Scientist: The target is thioredoxin from Roseiconus lacunae: MKEIGESDFQSVVLDSEGVVLVDFWATWCGPCQRQGPVIDELSTEMGKQFVFAKVDIDQHPNLAYEYGIEALPTLMVFKGGKAVEQLVGMHDADQLRKSLESAAAE

The starting nanobody, numbered sequentially along its chain, is: QVQLQESGGGLVQAGGSLRLSCVASGRIVNLDLNVWFRQAPGKERKFVAAISEDLTTYAESVKGRFTISRDNAKNTVHLQMNSLKPEDTAVYYCHSKNFGGSRLYWGKGTQVTVSS

The predicted pose of the binder on its target:
């Protein structure tokens, strides 16, 4: 899972024509530490179809503000550079797979 | 739901002072870290000052001129701004973090304008 920030968010997420999952997280967030491994496993399974990235909201607070992040973790699904789904809190692999496949089918 | 509301902004002459307040309303939670950011027109938000318990941190550009403080009884964070300069002109935003609940809170901002 690629770590991104203000300098590469545009190119990795917004300029992408495909589906991107972004994990907004922080080091002090206990549930975030459990979410990361789930997404890493998904990225191994589906990394040819979808892009997987994470943003540390302490290092990139302007991104967290821009997307209205109020609870951690928050996972956002982008398609063609547009946010199409916001998933607040922890989500298991089946939930994330369904969200990613749904976004791809739109 | 905790909501943050800034106040105390306005127009002031260079060399003057303003005191900003950020009041948290709604369900009472621990606001473990409290931060002021500012955003000048056409620019990114920039860090100004932070307070965690009794520990304070300041951006270099405001160190010695601004003082952050917290009144836990009133759920209020203050930013005392002295020796104001035109370059301090910005919308000032408060931001708070609740570590135990993994929550972030954002204020709507208050305008500060420093005329030369």
């Amino acid at each position: 899972m690629k770590e991104i920030g203000e300098s590469d968010f545009q190119s990795v997420v917004l300029d992408s024509e495909g589906v991107v999952l972004v994990d907004f997280w922080a080091t002090w967030c206990g549930p975030c530490q459990r979410q990361g491994p789930v997404i890493d496993e998904l990225s191994t399974e589906m990394g040819k179809q979808f892009v997987f990235a994470k943003v540390d909201i302490d290092q990139h607070p302007n991104l967290a503000y821009e997307y209205g992040i109020e609870a951690l973790p928050t996972l956002m699904v982008f398609k063609g550079g547009k946010a199409v789904e916001q998933l607040v809190g922890m989500h298991d692999a089946d939930q994330l797979r369904k969200s990613l496949e749904s976004a791809a089918a739109e | 739901q905790v909501q943050l509301q800034e106040s105390g902004g306005g127009l002031v002459q260079a060399g003057g002072s303003l005191r900003l307040s950020c009041v948290a309303s709604g369900r009472i939670v621990n606001l473990d870290l409290n931060v002021w950011f500012r955003q000048a027109p056409g620019k990114e938000r920039k860090f100004v000052a932070a307070i965690s318990e009794d520990l304070t941190t300041y951006a270099e550009s405001v160190k010695g001129r601004f003082t952050i403080s917290r009144d836990n009884a009133k759920n209020t964070v203050h930013l005392q701004m002295n020796s104001l300069k035109p370059e301090d002109t910005a919308v000032y935003y408060c931001h708070s973090k609740n570590f135990g609940g993994s929550r972030l809170y954002w204020g709507k901002g208050t305008q500060v304008t420093v005329s030369s």

Colleague: All structures and outcomes here are computed, not measured, with each mutation judged by how a model rates the predicted interface.

Scientist: The first trial is S102R+R103N, in the binder's CDR3. How does it compare with the start, our baseline?

Colleague: It ranks worse. In the baseline, S102 rests against target L72 and shares a backbone hydrogen bond with it, while R103 lies against target A71. The variant has no reliable predicted pose, so its contacts are unknown, and either mutation could be responsible.

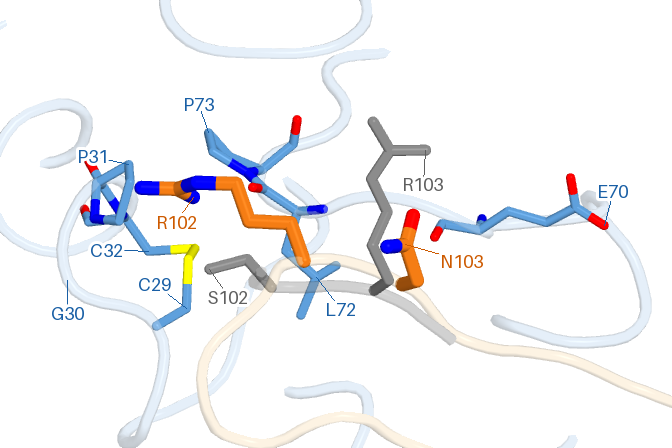
S102R+R103N overlaid on the baseline pose near target P31, E70 and L72, with old side chains gray, new ones orange and target residues blue. Dashes in these pictures mark polar contacts in a single prediction; the description keeps to bonds found in a majority of the models.

Scientist: What about S102T alone?

Colleague: That is computed to be unfavorable, and the binder's placement becomes uncertain. Threonine keeps the hydroxyl but adds a methyl branch beside the backbone. I infer that extra bulk is hard to accommodate where the main chain pairs with target L72.

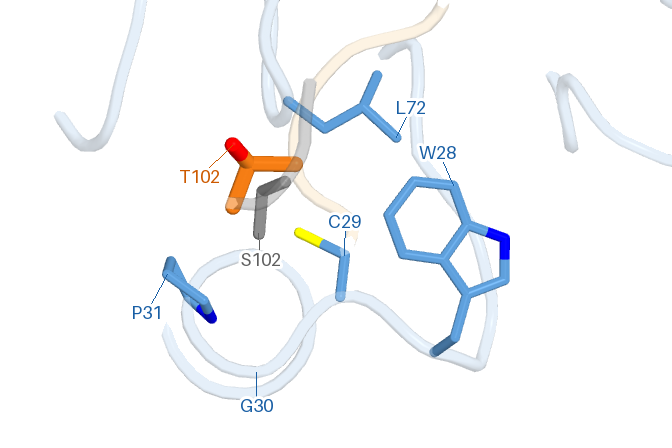
S102T overlaid on the baseline pose near target W28, P31 and L72.

Scientist: And K97G+S102F, both in CDR3?

Colleague: The pair is predicted to bind more weakly. Binder K97 lies against target W28 and forms a salt bridge with target D58. Glycine has no side chain for either job, and phenylalanine puts a large ring beside target L72. Without a dependable pose, I can't separate their effects.

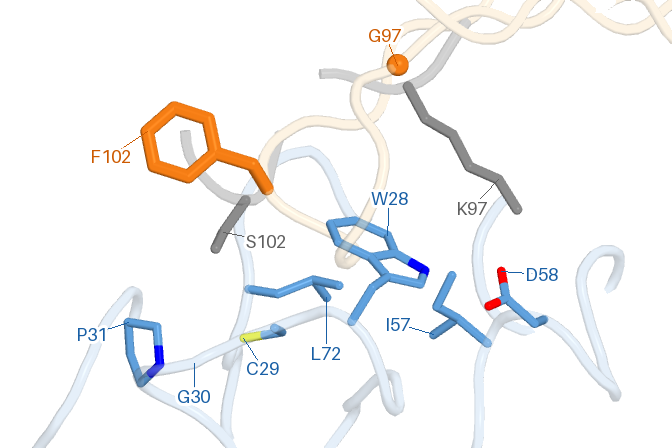
K97G+S102F overlaid on the baseline pose near target W28, D58 and L72.

Scientist: How does S102N+L104N fare?

Colleague: It ranks worse, with no settled pose. Binder L104, also in CDR3, nestles among target W28, I57, I69, E70 and L72, and its backbone hydrogen-bonds to that of E70. Polar asparagine seems a poor match for this largely hydrophobic patch, though the change at 102 may also contribute.

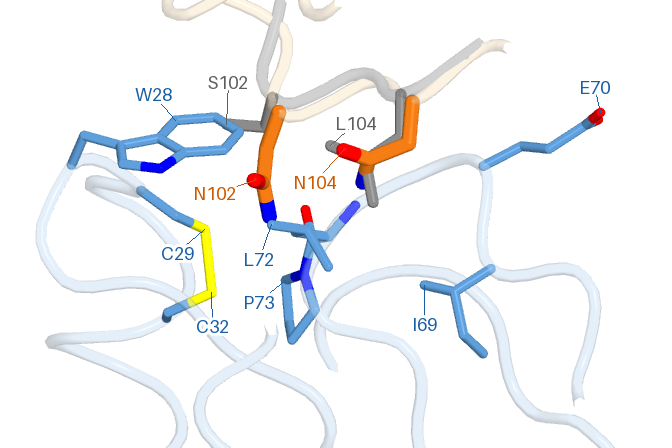
S102N+L104N overlaid on the baseline pose near target W28, I69, E70 and L72.

Scientist: What happens with K97M+N98M?

Colleague: The computed effect is unfavorable. Methionine resembles lysine's hydrocarbon stem but cannot form the salt bridge to target D58, and binder N98 only grazes target W28 to begin with. The model can't place this variant with confidence, so the cause stays open.

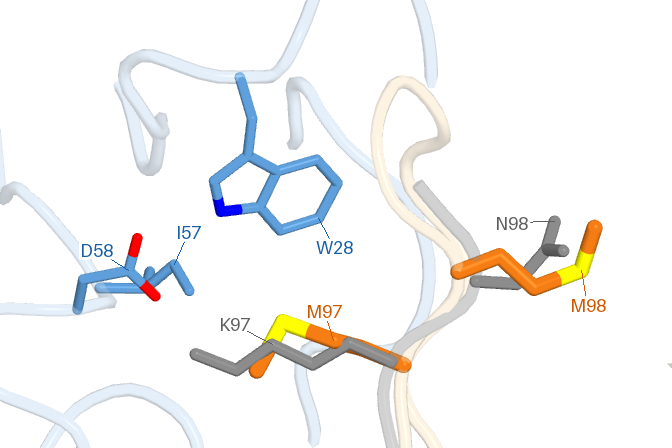
K97M+N98M overlaid on the baseline pose near target W28, I57 and D58.

Scientist: Next is N98F+R103Q. What is the prediction?

Colleague: Weaker predicted binding, again without a trustworthy pose. A bulky ring replaces a residue at the fringe of target W28, and a shorter, neutral side chain replaces the arginine against target A71. Either could unsettle the loop.

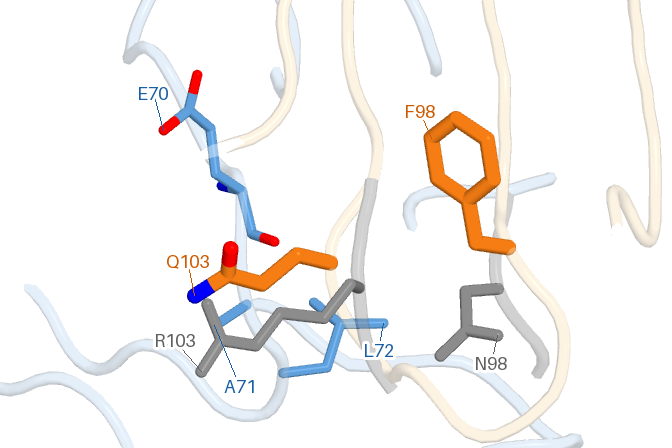
N98F+R103Q overlaid on the baseline pose near target E70, A71 and L72.

Scientist: What does L104K do by itself?

Colleague: It ranks worse, and no clear pose emerges. Lysine would bring a charge to where leucine meets target W28, I57, I69 and L72. Burying a charge among such groups is usually costly, so this single mutation suggests that leucine's nonpolar fit matters.

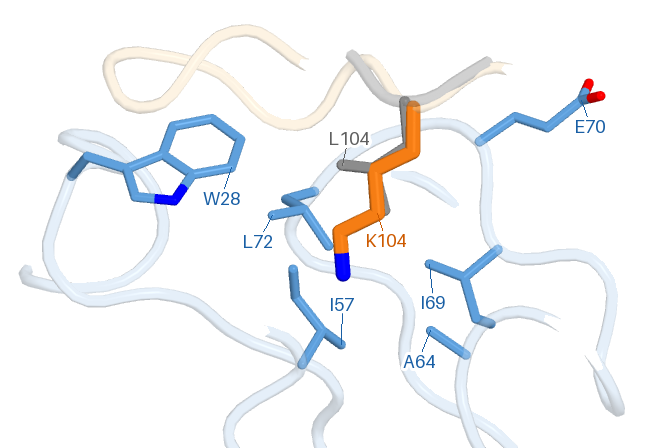
L104K overlaid on the baseline pose near target W28, I57, I69 and L72.

Scientist: And F99N+R103G+L104F?

Colleague: The combination is computed to be unfavorable, leaving the pose unresolved. It removes binder F99's ring from target W28 and the arginine side chain from target A71. Position 104 stays hydrophobic but becomes larger and flatter. Shape may matter there too, but this trial can't establish that.

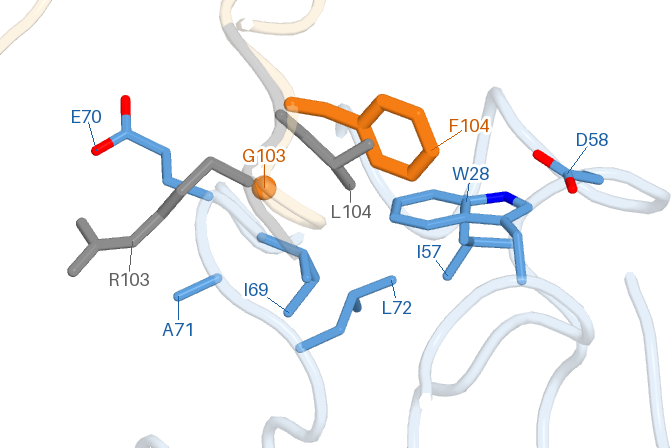
R103G and L104F overlaid on the baseline pose near target W28, I57, A71 and L72.

Scientist: How about G101L, in CDR3?

Colleague: It is predicted to bind more tightly and becomes the baseline. Neither glycine nor leucine makes a lasting contact with the target here, so contacts don't explain the gain. Replacing glycine restricts the backbone and might steady the loop, but that is conjecture.

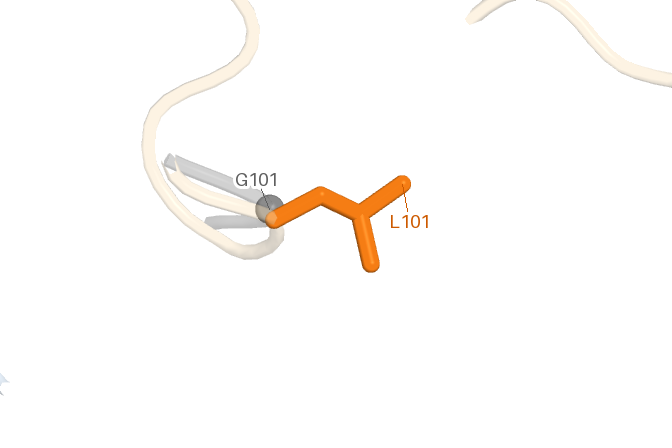
G101L, with no target residue close enough to be drawn.

Scientist: What comes of R103E+L104S on that baseline?

Colleague: It ranks far worse and has no credible pose. The side chain against target A71 turns negative, near the acidic target E70. Small, polar serine also cannot cover target W28, I57 and I69 as leucine does. Both are plausible costs, and their shares are unknown.

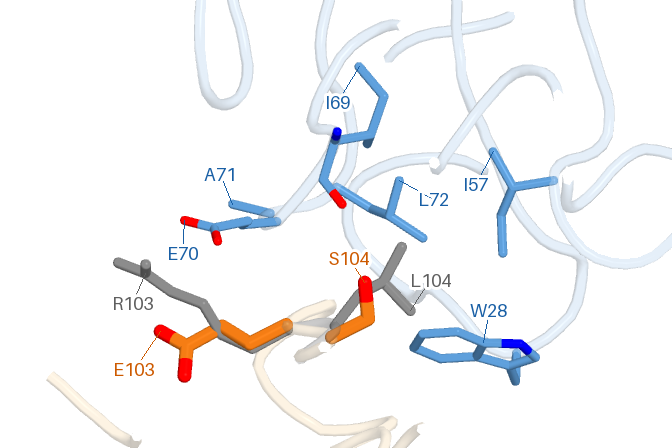
R103E+L104S overlaid on the baseline pose near target W28, I57, E70 and A71.

Scientist: Now N30K+L55R+N98S, in CDR1, CDR2 and CDR3 respectively. How does it do?

Colleague: The set is computed to be favorable, and all of it enters the baseline. Binder positions 30 and 55 have no stable target contact before or after, and S98 just brushes target W28, as asparagine did. The contacts offer no explanation, and no one mutation can take the credit.

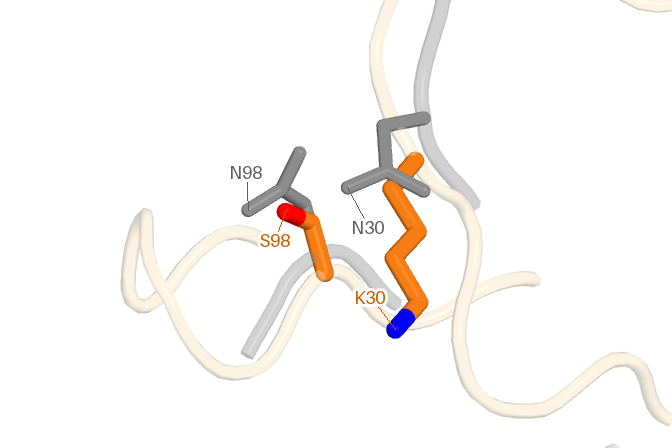
N30K and N98S, with no target residue close enough to be drawn.

Scientist: What about K97E+F99Y?

Colleague: It ranks better and is carried forward. Binder E97 still lies against target W28 and now hydrogen-bonds to it, while Y99 keeps an aromatic ring on that same tryptophan. Binder L104 also regains a contact with target L72 that the preceding baseline lacked.

Scientist: What becomes of the salt bridge?

Colleague: It is gone, and E97 sits near the like charge of target D58. The new hydrogen bond may outweigh that, though this trial alone can't divide the gain between the mutations.

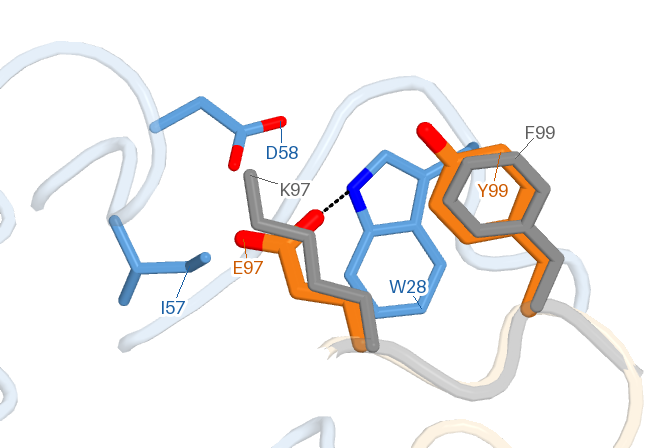
K97E+F99Y near target W28, I57 and D58.

Scientist: How does E97N+Y99F+L104H compare?

Colleague: It is predicted to bind much more weakly, and the model finds no convincing placement. Asparagine is shorter than glutamate and may not reach target W28 for the hydrogen bond. Histidine brings a polar ring to leucine's hydrophobic patch, and position 99 loses its hydroxyl. These effects can't be untangled here.

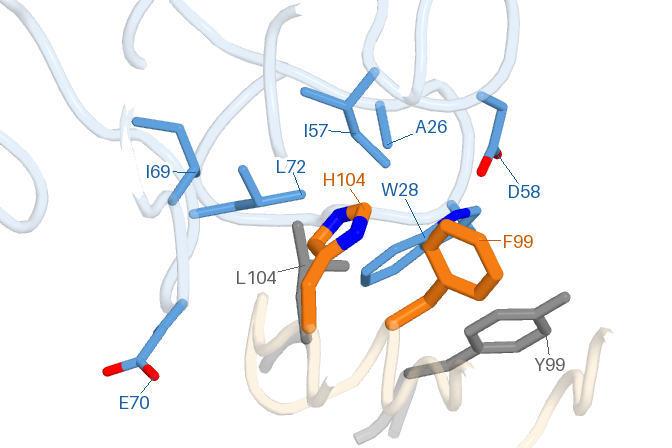
Y99F and L104H overlaid on the baseline pose near target W28, I57, I69 and L72.

Scientist: And Y99F alone?

Colleague: That ranks better and gives the new baseline. Both rings lie against target W28, so the hydroxyl appears dispensable. With F99 restored, this design differs from the baseline before K97E+F99Y only by K97E, so the glutamate is favorable in its own right. It also points to E97N or L104H as the source of the previous trial's loss.

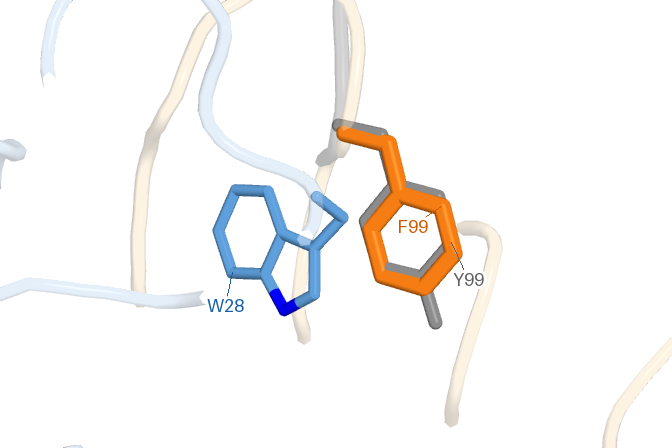
Y99F beside target W28.

Scientist: What does S102R do by itself on this baseline?

Colleague: It is computed to be unfavorable, although the pose holds. Arginine keeps serine's contact and backbone hydrogen bond with target L72, and also reaches target W28, C29 and P31, in thioredoxin's active-site motif. The added contacts don't explain the loss. A long, charged side chain may simply be costly to fit there, consistent with every larger residue tried at 102 appearing in a worse-ranked design.

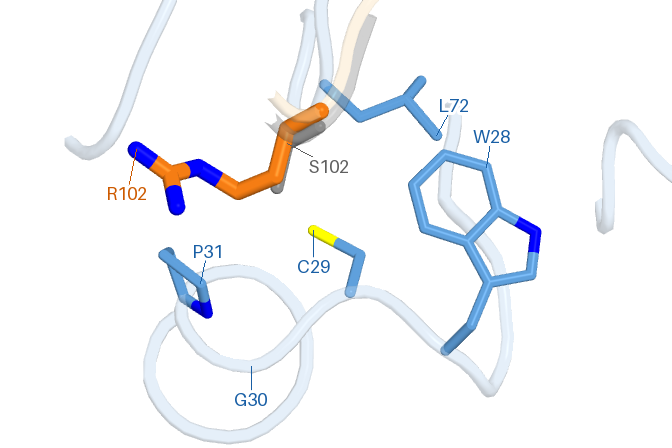
S102R near target W28, C29, P31 and L72.

Scientist: And G100A, in CDR3?

Colleague: It ranks about the same, so the baseline keeps G100. Neither residue has a persistent target contact, and the loop seems to tolerate the added methyl group without benefiting.

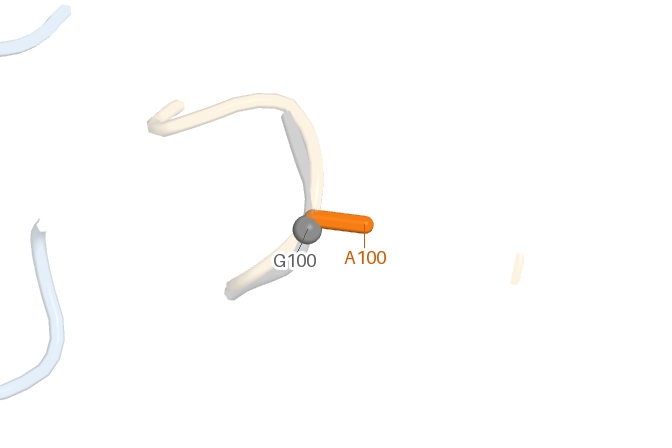
G100A, with no target residue close enough to be drawn.

Scientist: Which design is best overall?

Colleague: The one carrying N30K+L55R+K97E+N98S+G101L. It ranks far better than the start, and its interface is predicted with confidence. Its sequence is: QVQLQESGGGLVQAGGSLRLSCVASGRIVKLDLNVWFRQAPGKERKFVAAISEDRTTYAESVKGRFTISRDNAKNTVHLQMNSLKPEDTAVYYCHSESFGLSRLYWGKGTQVTVSS

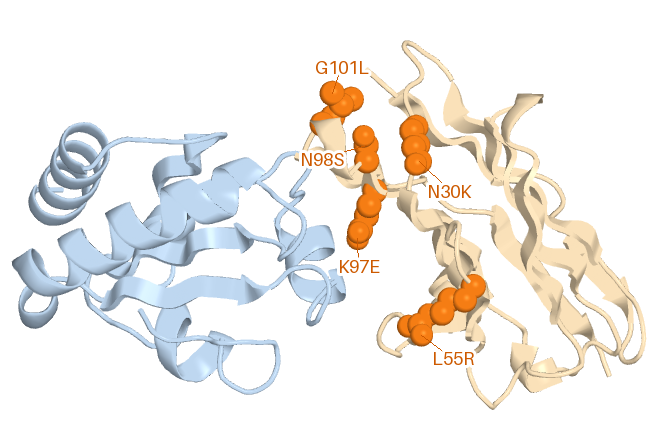
The whole final complex, with the target pale blue, the binder pale orange and side chains that differ from the start as orange spheres.

Scientist: What does this target want from a binder?

Colleague: The predictions favor a CDR3 that gathers around target W28 and pairs its backbone with target E70 and L72. Binder position 104 does best with leucine, which sits among target W28, I57, I69 and L72. Position 99 favors phenylalanine over tyrosine against W28, and 97 favors a glutamate that hydrogen-bonds to W28, even at the expense of a salt bridge. Position 102 prefers small serine. R103 stays against target A71, though it is never changed alone.

The binder's framework supplies the rest, untested by mutation. F37 meets target P61, and R45 hydrogen-bonds with target N62 and Y65. W106 lies against target A64 and Y65 and hydrogen-bonds to the backbone of target I69, while E44 remains near the like-charged target E6. Away from the contacts, the predictions favor L101 and the combination of K30, R55 and S98, for reasons that remain unclear.

They argue against extra bulk at 102 and against charge at 104, and probably other polar side chains there too. They also caution against choosing a residue merely because it touches more of the target.